The target is an acyl-CoA binding protein from Morchella. Its site is a helical surface of aromatic, aliphatic and charged side chains, bordered by loops, and the binder is a nanobody. All structures here, and all gains, losses and neutral effects, are computational estimates rather than measurements.

Target sequence: MTSAEFDAAVTAVNSFKKMPSQDDALLFYAYFKTAKFGKPTDGRPGLFDMKGRYKYDAWAKAADELSPEEAQKKYIELYESKKADYEN

Starting nanobody: EVQLAESGGGLVEPGGSLRLSCAASGRITSNNPMGWGRQAPGKQRELVATIDRDGSTAYVDSVKGRFTISRDNAKNTVYLQMNSLKPEDTAVYYCNALVNVGLNDFSDSWGQGTQVTVSS

The predicted pose of the binder on its target:
Amino acid sequence: MTSAEFDAAVTAVNSFKKMPSQDDALLFYAYFKTAKFGKPTDGRPGLFDMKGRYKYDAWAKAADELSPEEAQKKYIELYESKKADYEN
Amino acid sequence: EVQLAESGGGLVEPGGSLRLSCAASGRITSNNPMGWGRQAPGKQRELVATIDRDGSTAYVDSVKGRFTISRDNAKNTVYLQMNSLKPEDTAVYYCNALVNVGLNDFSDSWGQGTQVTVSS
């Protein structure tokens, strides 16, 4: 279960007018997946599935370091720190 | 935006060597996974070598031991050293990077390609 503050942050991030940097986009993804789903259940994709592996590694790292609740807080913190860069 | 500029292709005899370079610019940094693909006449494009953000590399079996991918982060440039070239390596070689095209949307970006021809 996710908090109302987290849900609001997700909505705001999805409404950004500017595209986030590669690194910020990946962190938003990883924290979101960890917040919603915890640890990945599938195995690590191979090196030639570059997109799958890139996303998996970010999610797995976040989930290794953070509980779902902690990931919600990290997502909100990232949103607050970056919103001025991307919201308009 | 995103730019990948390949160079270093050419005509070479079997057993020869070439070094391809790919200068990356725009949003591409050392944190982007990158690689090299090739497309031989009448074939689909295939990735042959990859390098991820932690520097781990992989190669398809047909080029292992002959090709080496490397990256110079200071120059934002990826290289493919191709040794012991065979006629079967004849192809257009494309630089590749994985880039975000939206918040949760990542896609391959390809350069314009450089021709490598291995012929006696």

Numbering runs sequentially along each chain, not by an antibody scheme. In the starting design, the first baseline, CDR1 meets target Q22, D23 and Y54, while CDR2 and the framework cover target L47, F48 and M50. CDR3 lies across the helices, reaching from target V13 to K55. All mutations are in the binder.

In our computational screen, G102A+N104L is predicted to weaken binding. In the baseline, these CDR3 residues only graze the target, G102 at M19 and N104 at A25, Y29 and K55. The variant has no reliable docked arrangement, so contacts cannot explain the loss. The loop may need glycine's backbone freedom, but neither mutation is tested alone. The baseline stays.

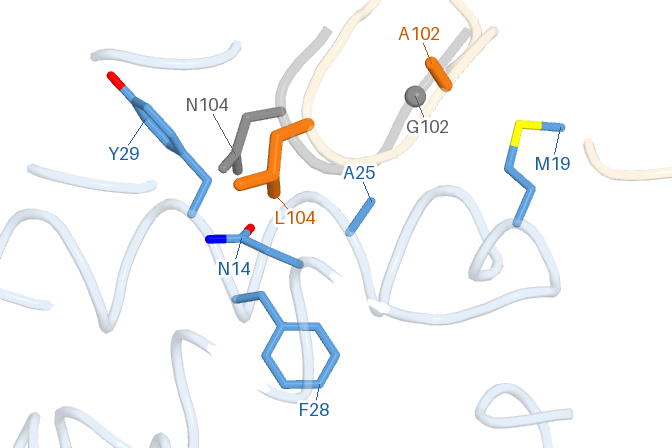
G102A+N104L near target M19, A25, F28 and Y29, with old side chains in gray, new ones in orange and target residues in blue. These views use one predicted model apiece and draw its polar contacts as dashes; only those that persist from model to model count as bonds in the text.

Following N100A+N104M, the binder is expected to hold the target more tightly. A100 gives up asparagine's hydrogen bond to the target P20 backbone and its packing on A25, but keeps the backbone hydrogen bond to Q22. M104 packs against target F28, Y29 and F32, where asparagine made only glancing contact. A flexible, nonpolar chain plausibly suits this aromatic cluster, though the credit belongs to the pair. This becomes the baseline.

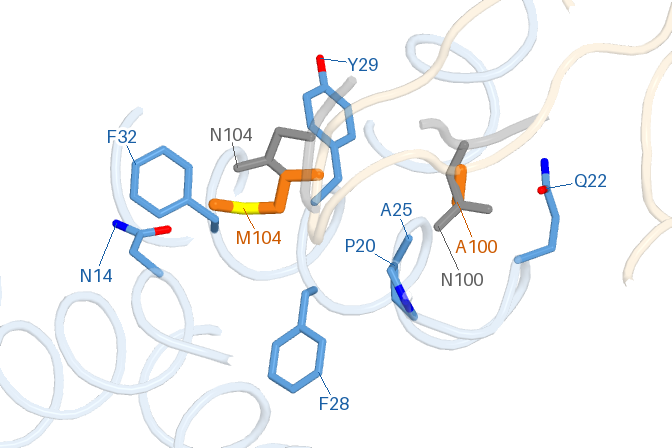
N100A+N104M with target P20, Q22, A25, F28, Y29 and F32.

A100V, applied to this baseline, yields a looser predicted binder. Valine keeps the backbone bond to target Q22 and adds packing on M19 and A25, while binder L103 trades target F16 for N14. The extra contact does not help, perhaps because a side chain that branches next to the backbone distorts the loop. A100 stays.

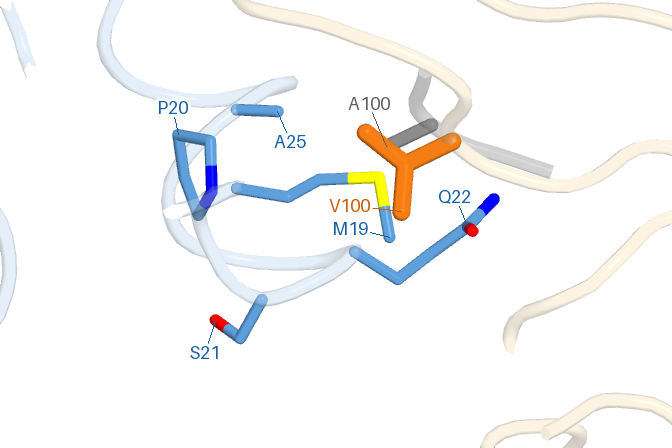
A100V beside target M19, Q22 and A25.

Were the binder to take on Y59N+F106Y, the predicted result would be a large loss of binding. CDR2 position 59 skims target F48 before and after. In CDR3, Y106 retains target Y54, K55 and the backbone bond to K51, but loses phenylalanine's packing on A25 and L26. Binder N32 also loses a hydrogen bond to target Q22. The added hydroxyl may displace the ring from its nonpolar seat. Neither mutation is kept.

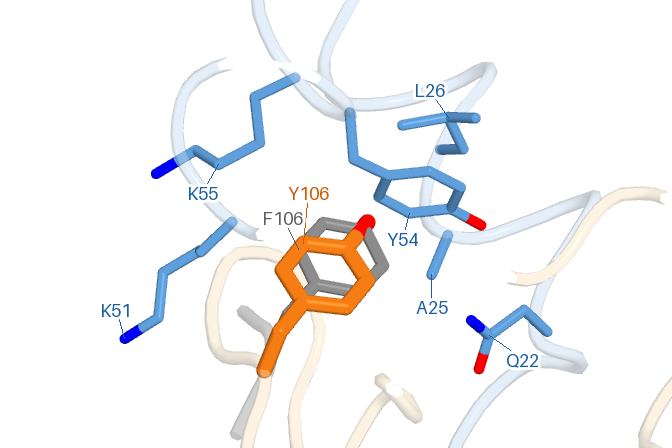
F106Y among target A25, L26, K51, Y54 and K55.

N31Y+A100T renders the modelled binder much less sticky toward the target. In CDR1, N31 hydrogen-bonds to and packs on target D23, whereas Y31 finds no stable contact, and neighbouring N32 loses its bond to target Q22. T100 keeps the backbone bond to Q22 and adds packing on M19, but it branches just as valine does. Either mutation could be costly, and both are dropped.

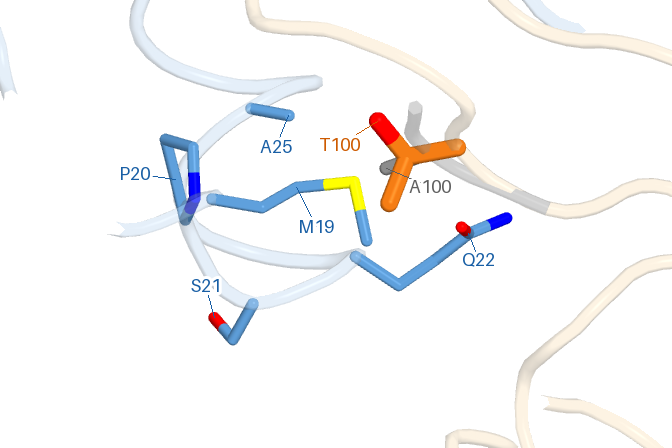
A100T beside target M19, P20 and Q22.

For the D108L variant, the predicted affinity holds about steady. Leucine turns a faint CDR3 contact with target M50 into real packing, as suits two nonpolar side chains. However, binder P33 loses M50 and binder M104 loses target F28, so the changes may cancel. The baseline keeps D108.

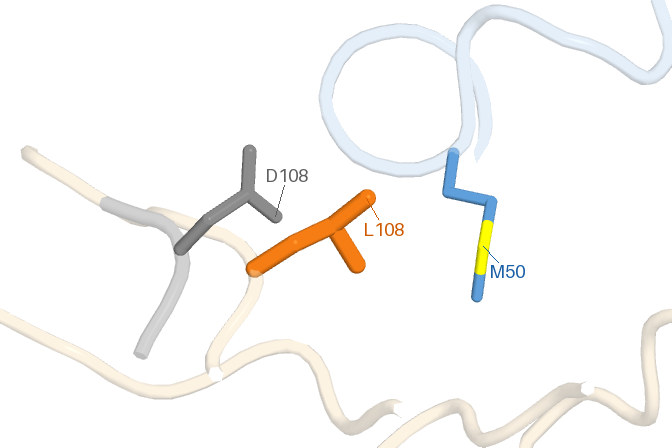
D108L next to target M50.

Our screen predicts that Y59L leaves binding essentially unchanged. Leucine, like tyrosine, only brushes target F48, so the aromatic ring seems to contribute little. This shifts suspicion for the earlier Y59N+F106Y loss toward position 106, although asparagine need not behave like leucine. Y59 stays.

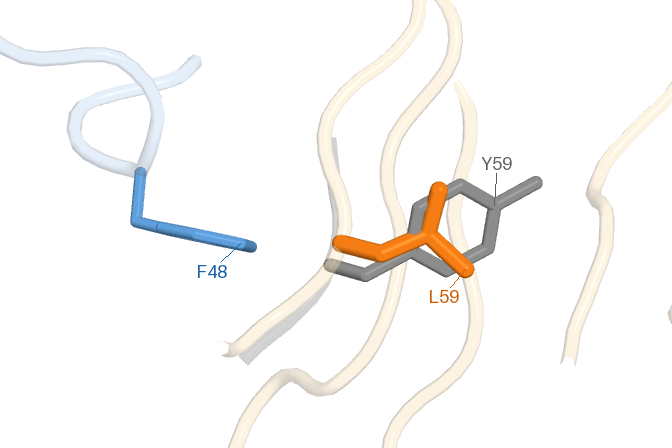
Y59L near target F48.

With N31H+S56E, the binder is expected to grip the target more tightly. H31 hydrogen-bonds to and packs on target D23 just as asparagine did, and its compact ring is a reasonable donor for a carboxylate. CDR2 position 56 has no lasting target contact as serine or glutamate. The contacts therefore do not explain the gain or assign it to either mutation. Both enter the baseline.

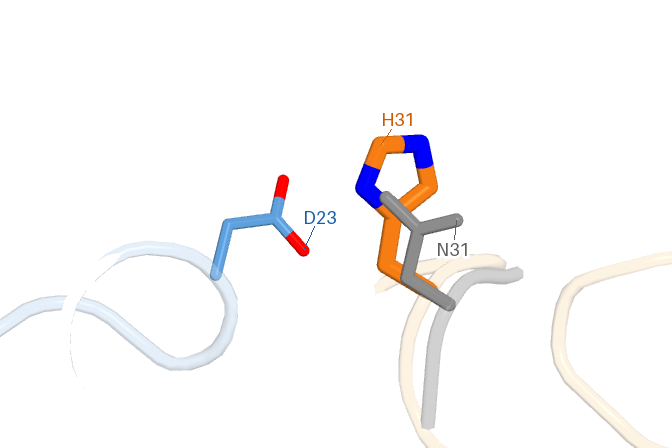
N31H facing target D23.

Y59R+A100D yields a far looser binder in the prediction. Before the change, binder Y59 grazes target L47 and A100 makes its backbone bond to target Q22. Afterwards, the complex cannot be placed with confidence. A carboxylate might be poorly tolerated so near the target's backbone carbonyls and nonpolar side chains, but the arginine could also be responsible. The baseline is unchanged.

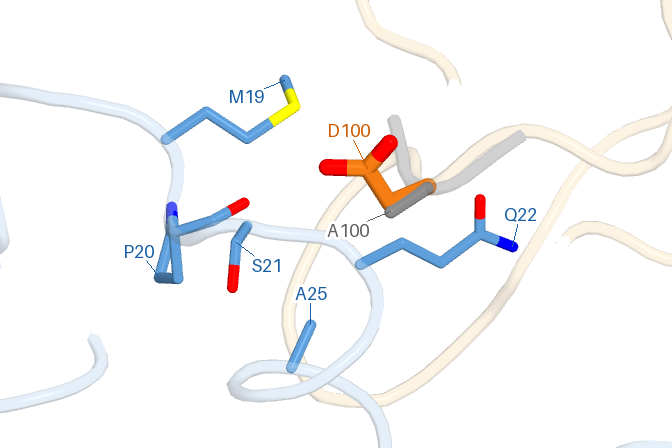
A100D near target M19, P20, Q22 and A25.

Adopting N32I+F106Y would bring a large predicted loss of binding. Isoleucine cannot make N32's side-chain hydrogen bond to target Q22 and scarcely reaches that residue, while binder H31 loses target D23. Y106 gains a hydrogen bond to the target L26 backbone but again stops packing on A25 and L26. The new bond apparently cannot offset the combined damage to CDR1 and CDR3 contacts. Both mutations are discarded.

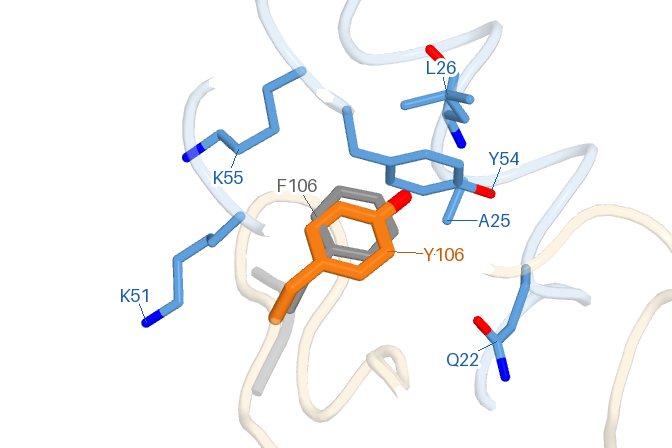
F106Y with target A25, L26, K51, Y54 and K55.

L103P makes the binder stickier toward the target in the model. At this CDR3 position, leucine packs on target V13 and F28, whereas proline packs on V13 and P20. Binder A100 and F106 shed their packing on target Q22 and K51, respectively, so added contact is an unlikely explanation. Proline may instead hold the loop in a shape that fits the site. P103 joins the baseline.

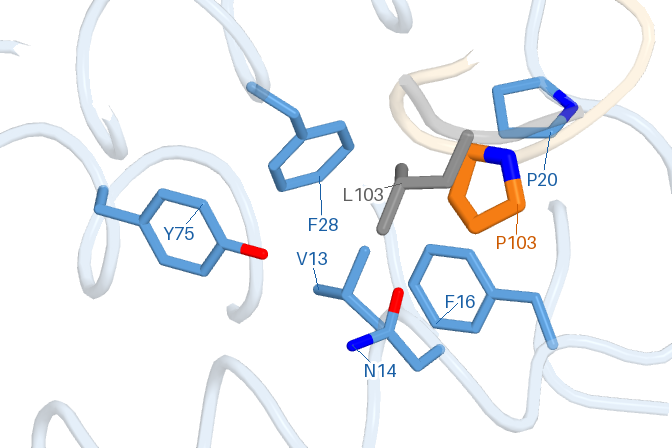
L103P among target V13, F16, P20 and F28.

For the A58G variant, computed affinity stays about level. Removing this CDR2 methyl group reduces packing on target L47 to light contact with L47 and F48. That packing appears dispensable, but removing it offers no advantage, and A58 stays.

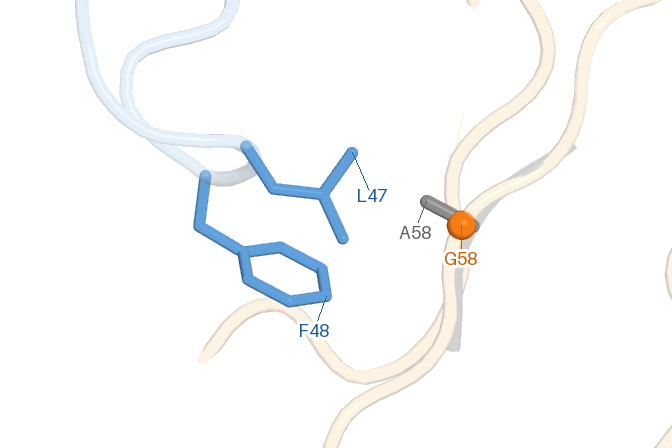
A58G beside target L47 and F48.

In the screen, D52Y+D108L is predicted to leave binding much as it is. Binder D52, in CDR2, has no persistent contact in the baseline, while Y52 hydrogen-bonds to the target L47 backbone and packs on target R53. L108 again packs on target M50, but binder P33 and L98 both lose it, suggesting that contact is merely redistributed. Neither mutation is carried forward.

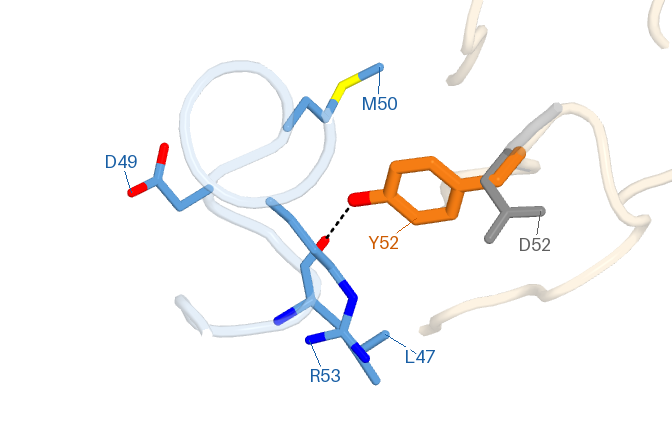
D52Y near target L47, M50 and R53.

Following A100N+V101T, the binder is expected to bind about as tightly as the baseline. N100 regains its hydrogen bond to the target P20 backbone, keeps the backbone bond to Q22 and packs on M19 and A25. Binder position 101 only skims target M19 as valine or threonine. Since asparagine is accommodated, shape seems a likelier problem than size for valine at position 100. The baseline stands.

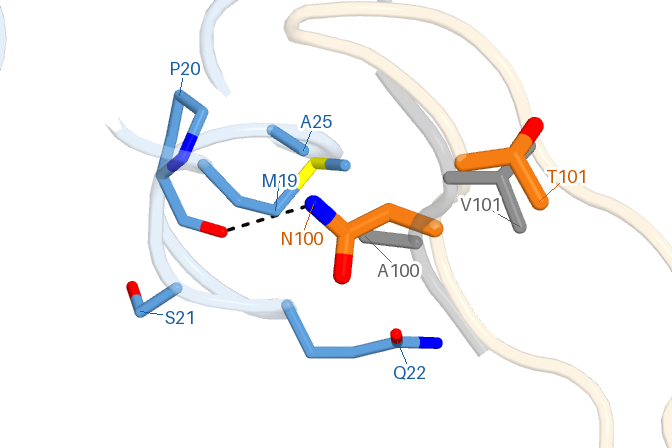
A100N+V101T alongside target M19, P20, Q22 and A25.

A58G+A100N, applied to the baseline, yields a binder of roughly equal predicted affinity. G58 loosens the contact with target L47, and N100 again bonds to the target P20 backbone and packs on M19 and A25. As A58G alone is neutral, asparagine and alanine look interchangeable here. This points indirectly to M104 as the source of the earlier N100A+N104M gain. Neither mutation is kept.

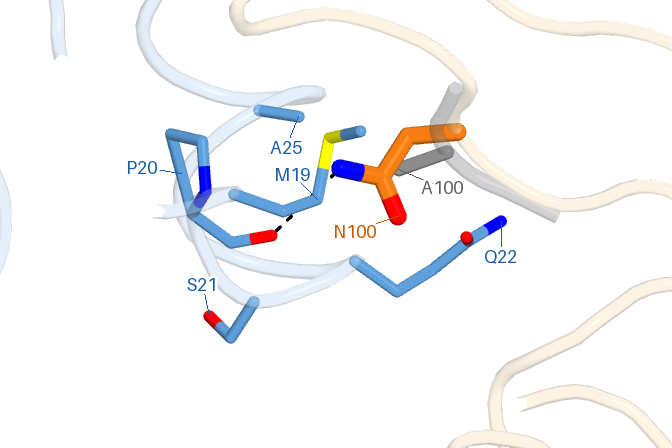
A100N with target M19, P20, Q22 and A25.

Were the binder to carry I28V+A58G, we would expect no appreciable change in binding. CDR1 position 28 has no steady hold on the target with either side chain, and G58 once more just grazes target L47 and F48. Both positions seem to tolerate trimming. The baseline remains.

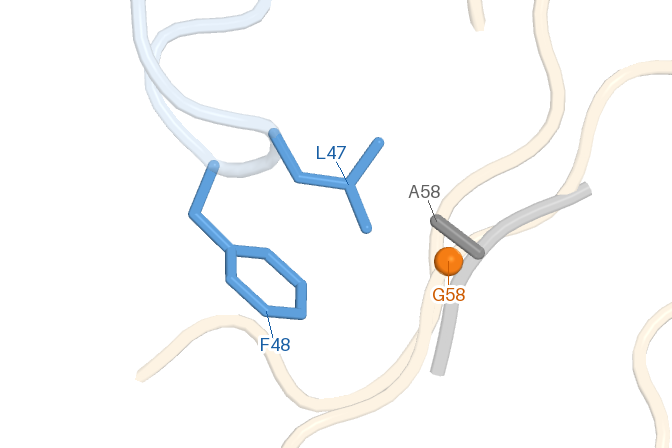
A58G near target L47 and F48.

R27L+G102M leaves the binder far less sticky toward the target, as computed. In CDR1, L27 packs on target Q22, where arginine only brushed M19. G102 sits lightly against target M19, P20 and A25, whereas M102 grazes only M19. These small contact changes do not account for the loss. Both designs that replace G102 fare worse, consistent with a loop that needs glycine, though each carries another mutation. The pair is dropped.

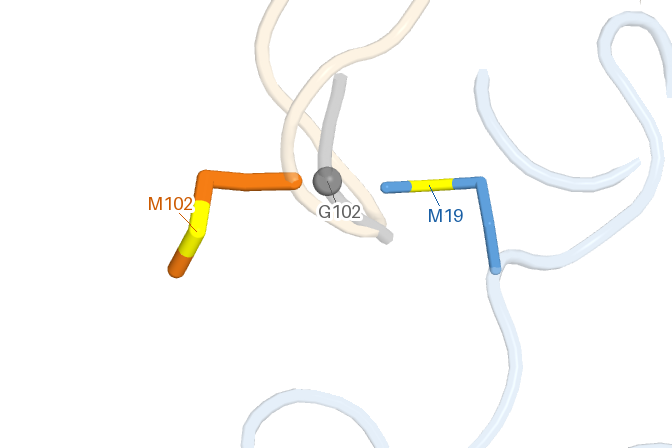
G102M next to target M19.

The best design overall is N31H+S56E+N100A+L103P+N104M. Its predicted binding is far better than that of the start, and its interface is modelled with confidence.

Final nanobody: EVQLAESGGGLVEPGGSLRLSCAASGRITSHNPMGWGRQAPGKQRELVATIDRDGETAYVDSVKGRFTISRDNAKNTVYLQMNSLKPEDTAVYYCNALVAVGPMDFSDSWGQGTQVTVSS

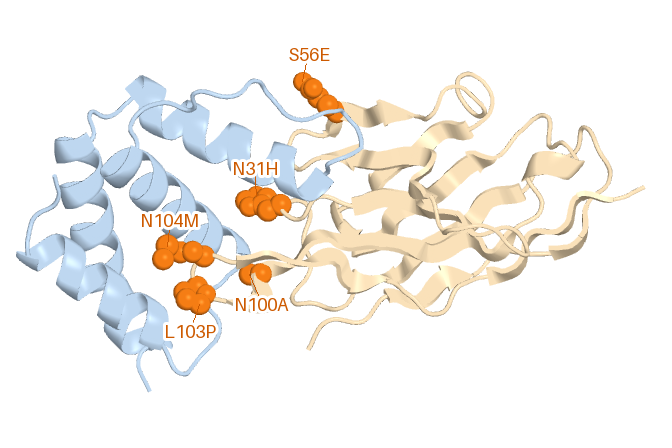
The final complex, with the target in pale blue, the binder in pale orange and side chains that differ from the start as orange spheres.

The predictions favor a CDR3 that lays nonpolar side chains across the target's helices. Binder M104 meets target F28, Y29, F32 and Y75, and P103 rests on target V13 and P20. Binder F106 covers target A25, L26, Y54 and K55, while L98 packs on target M50, K51 and Y54. The backbones of binder L98 and A100 hydrogen-bond to target Q22, with alanine or asparagine suitable at position 100.

At target Q22 and D23, the models favor polar partners: binder N32 for Q22, a compact donor such as H31 for D23, and binder R53 in a salt bridge to D23. Binder P33, T50, A58 and V60 supply modest packing around target L47, F48, M50 and Y54. Additional contacts from binder positions 52 and 108 bring no predicted benefit.

The predictions argue against valine at binder position 100. With less certainty, because each appears only in a pair, they also disfavor threonine or aspartate there, tyrosine at 31 or 106, isoleucine at 32, and replacing G102. Overall, they favor preserving the polar CDR1 contacts and the fit of CDR3 over simply adding contact.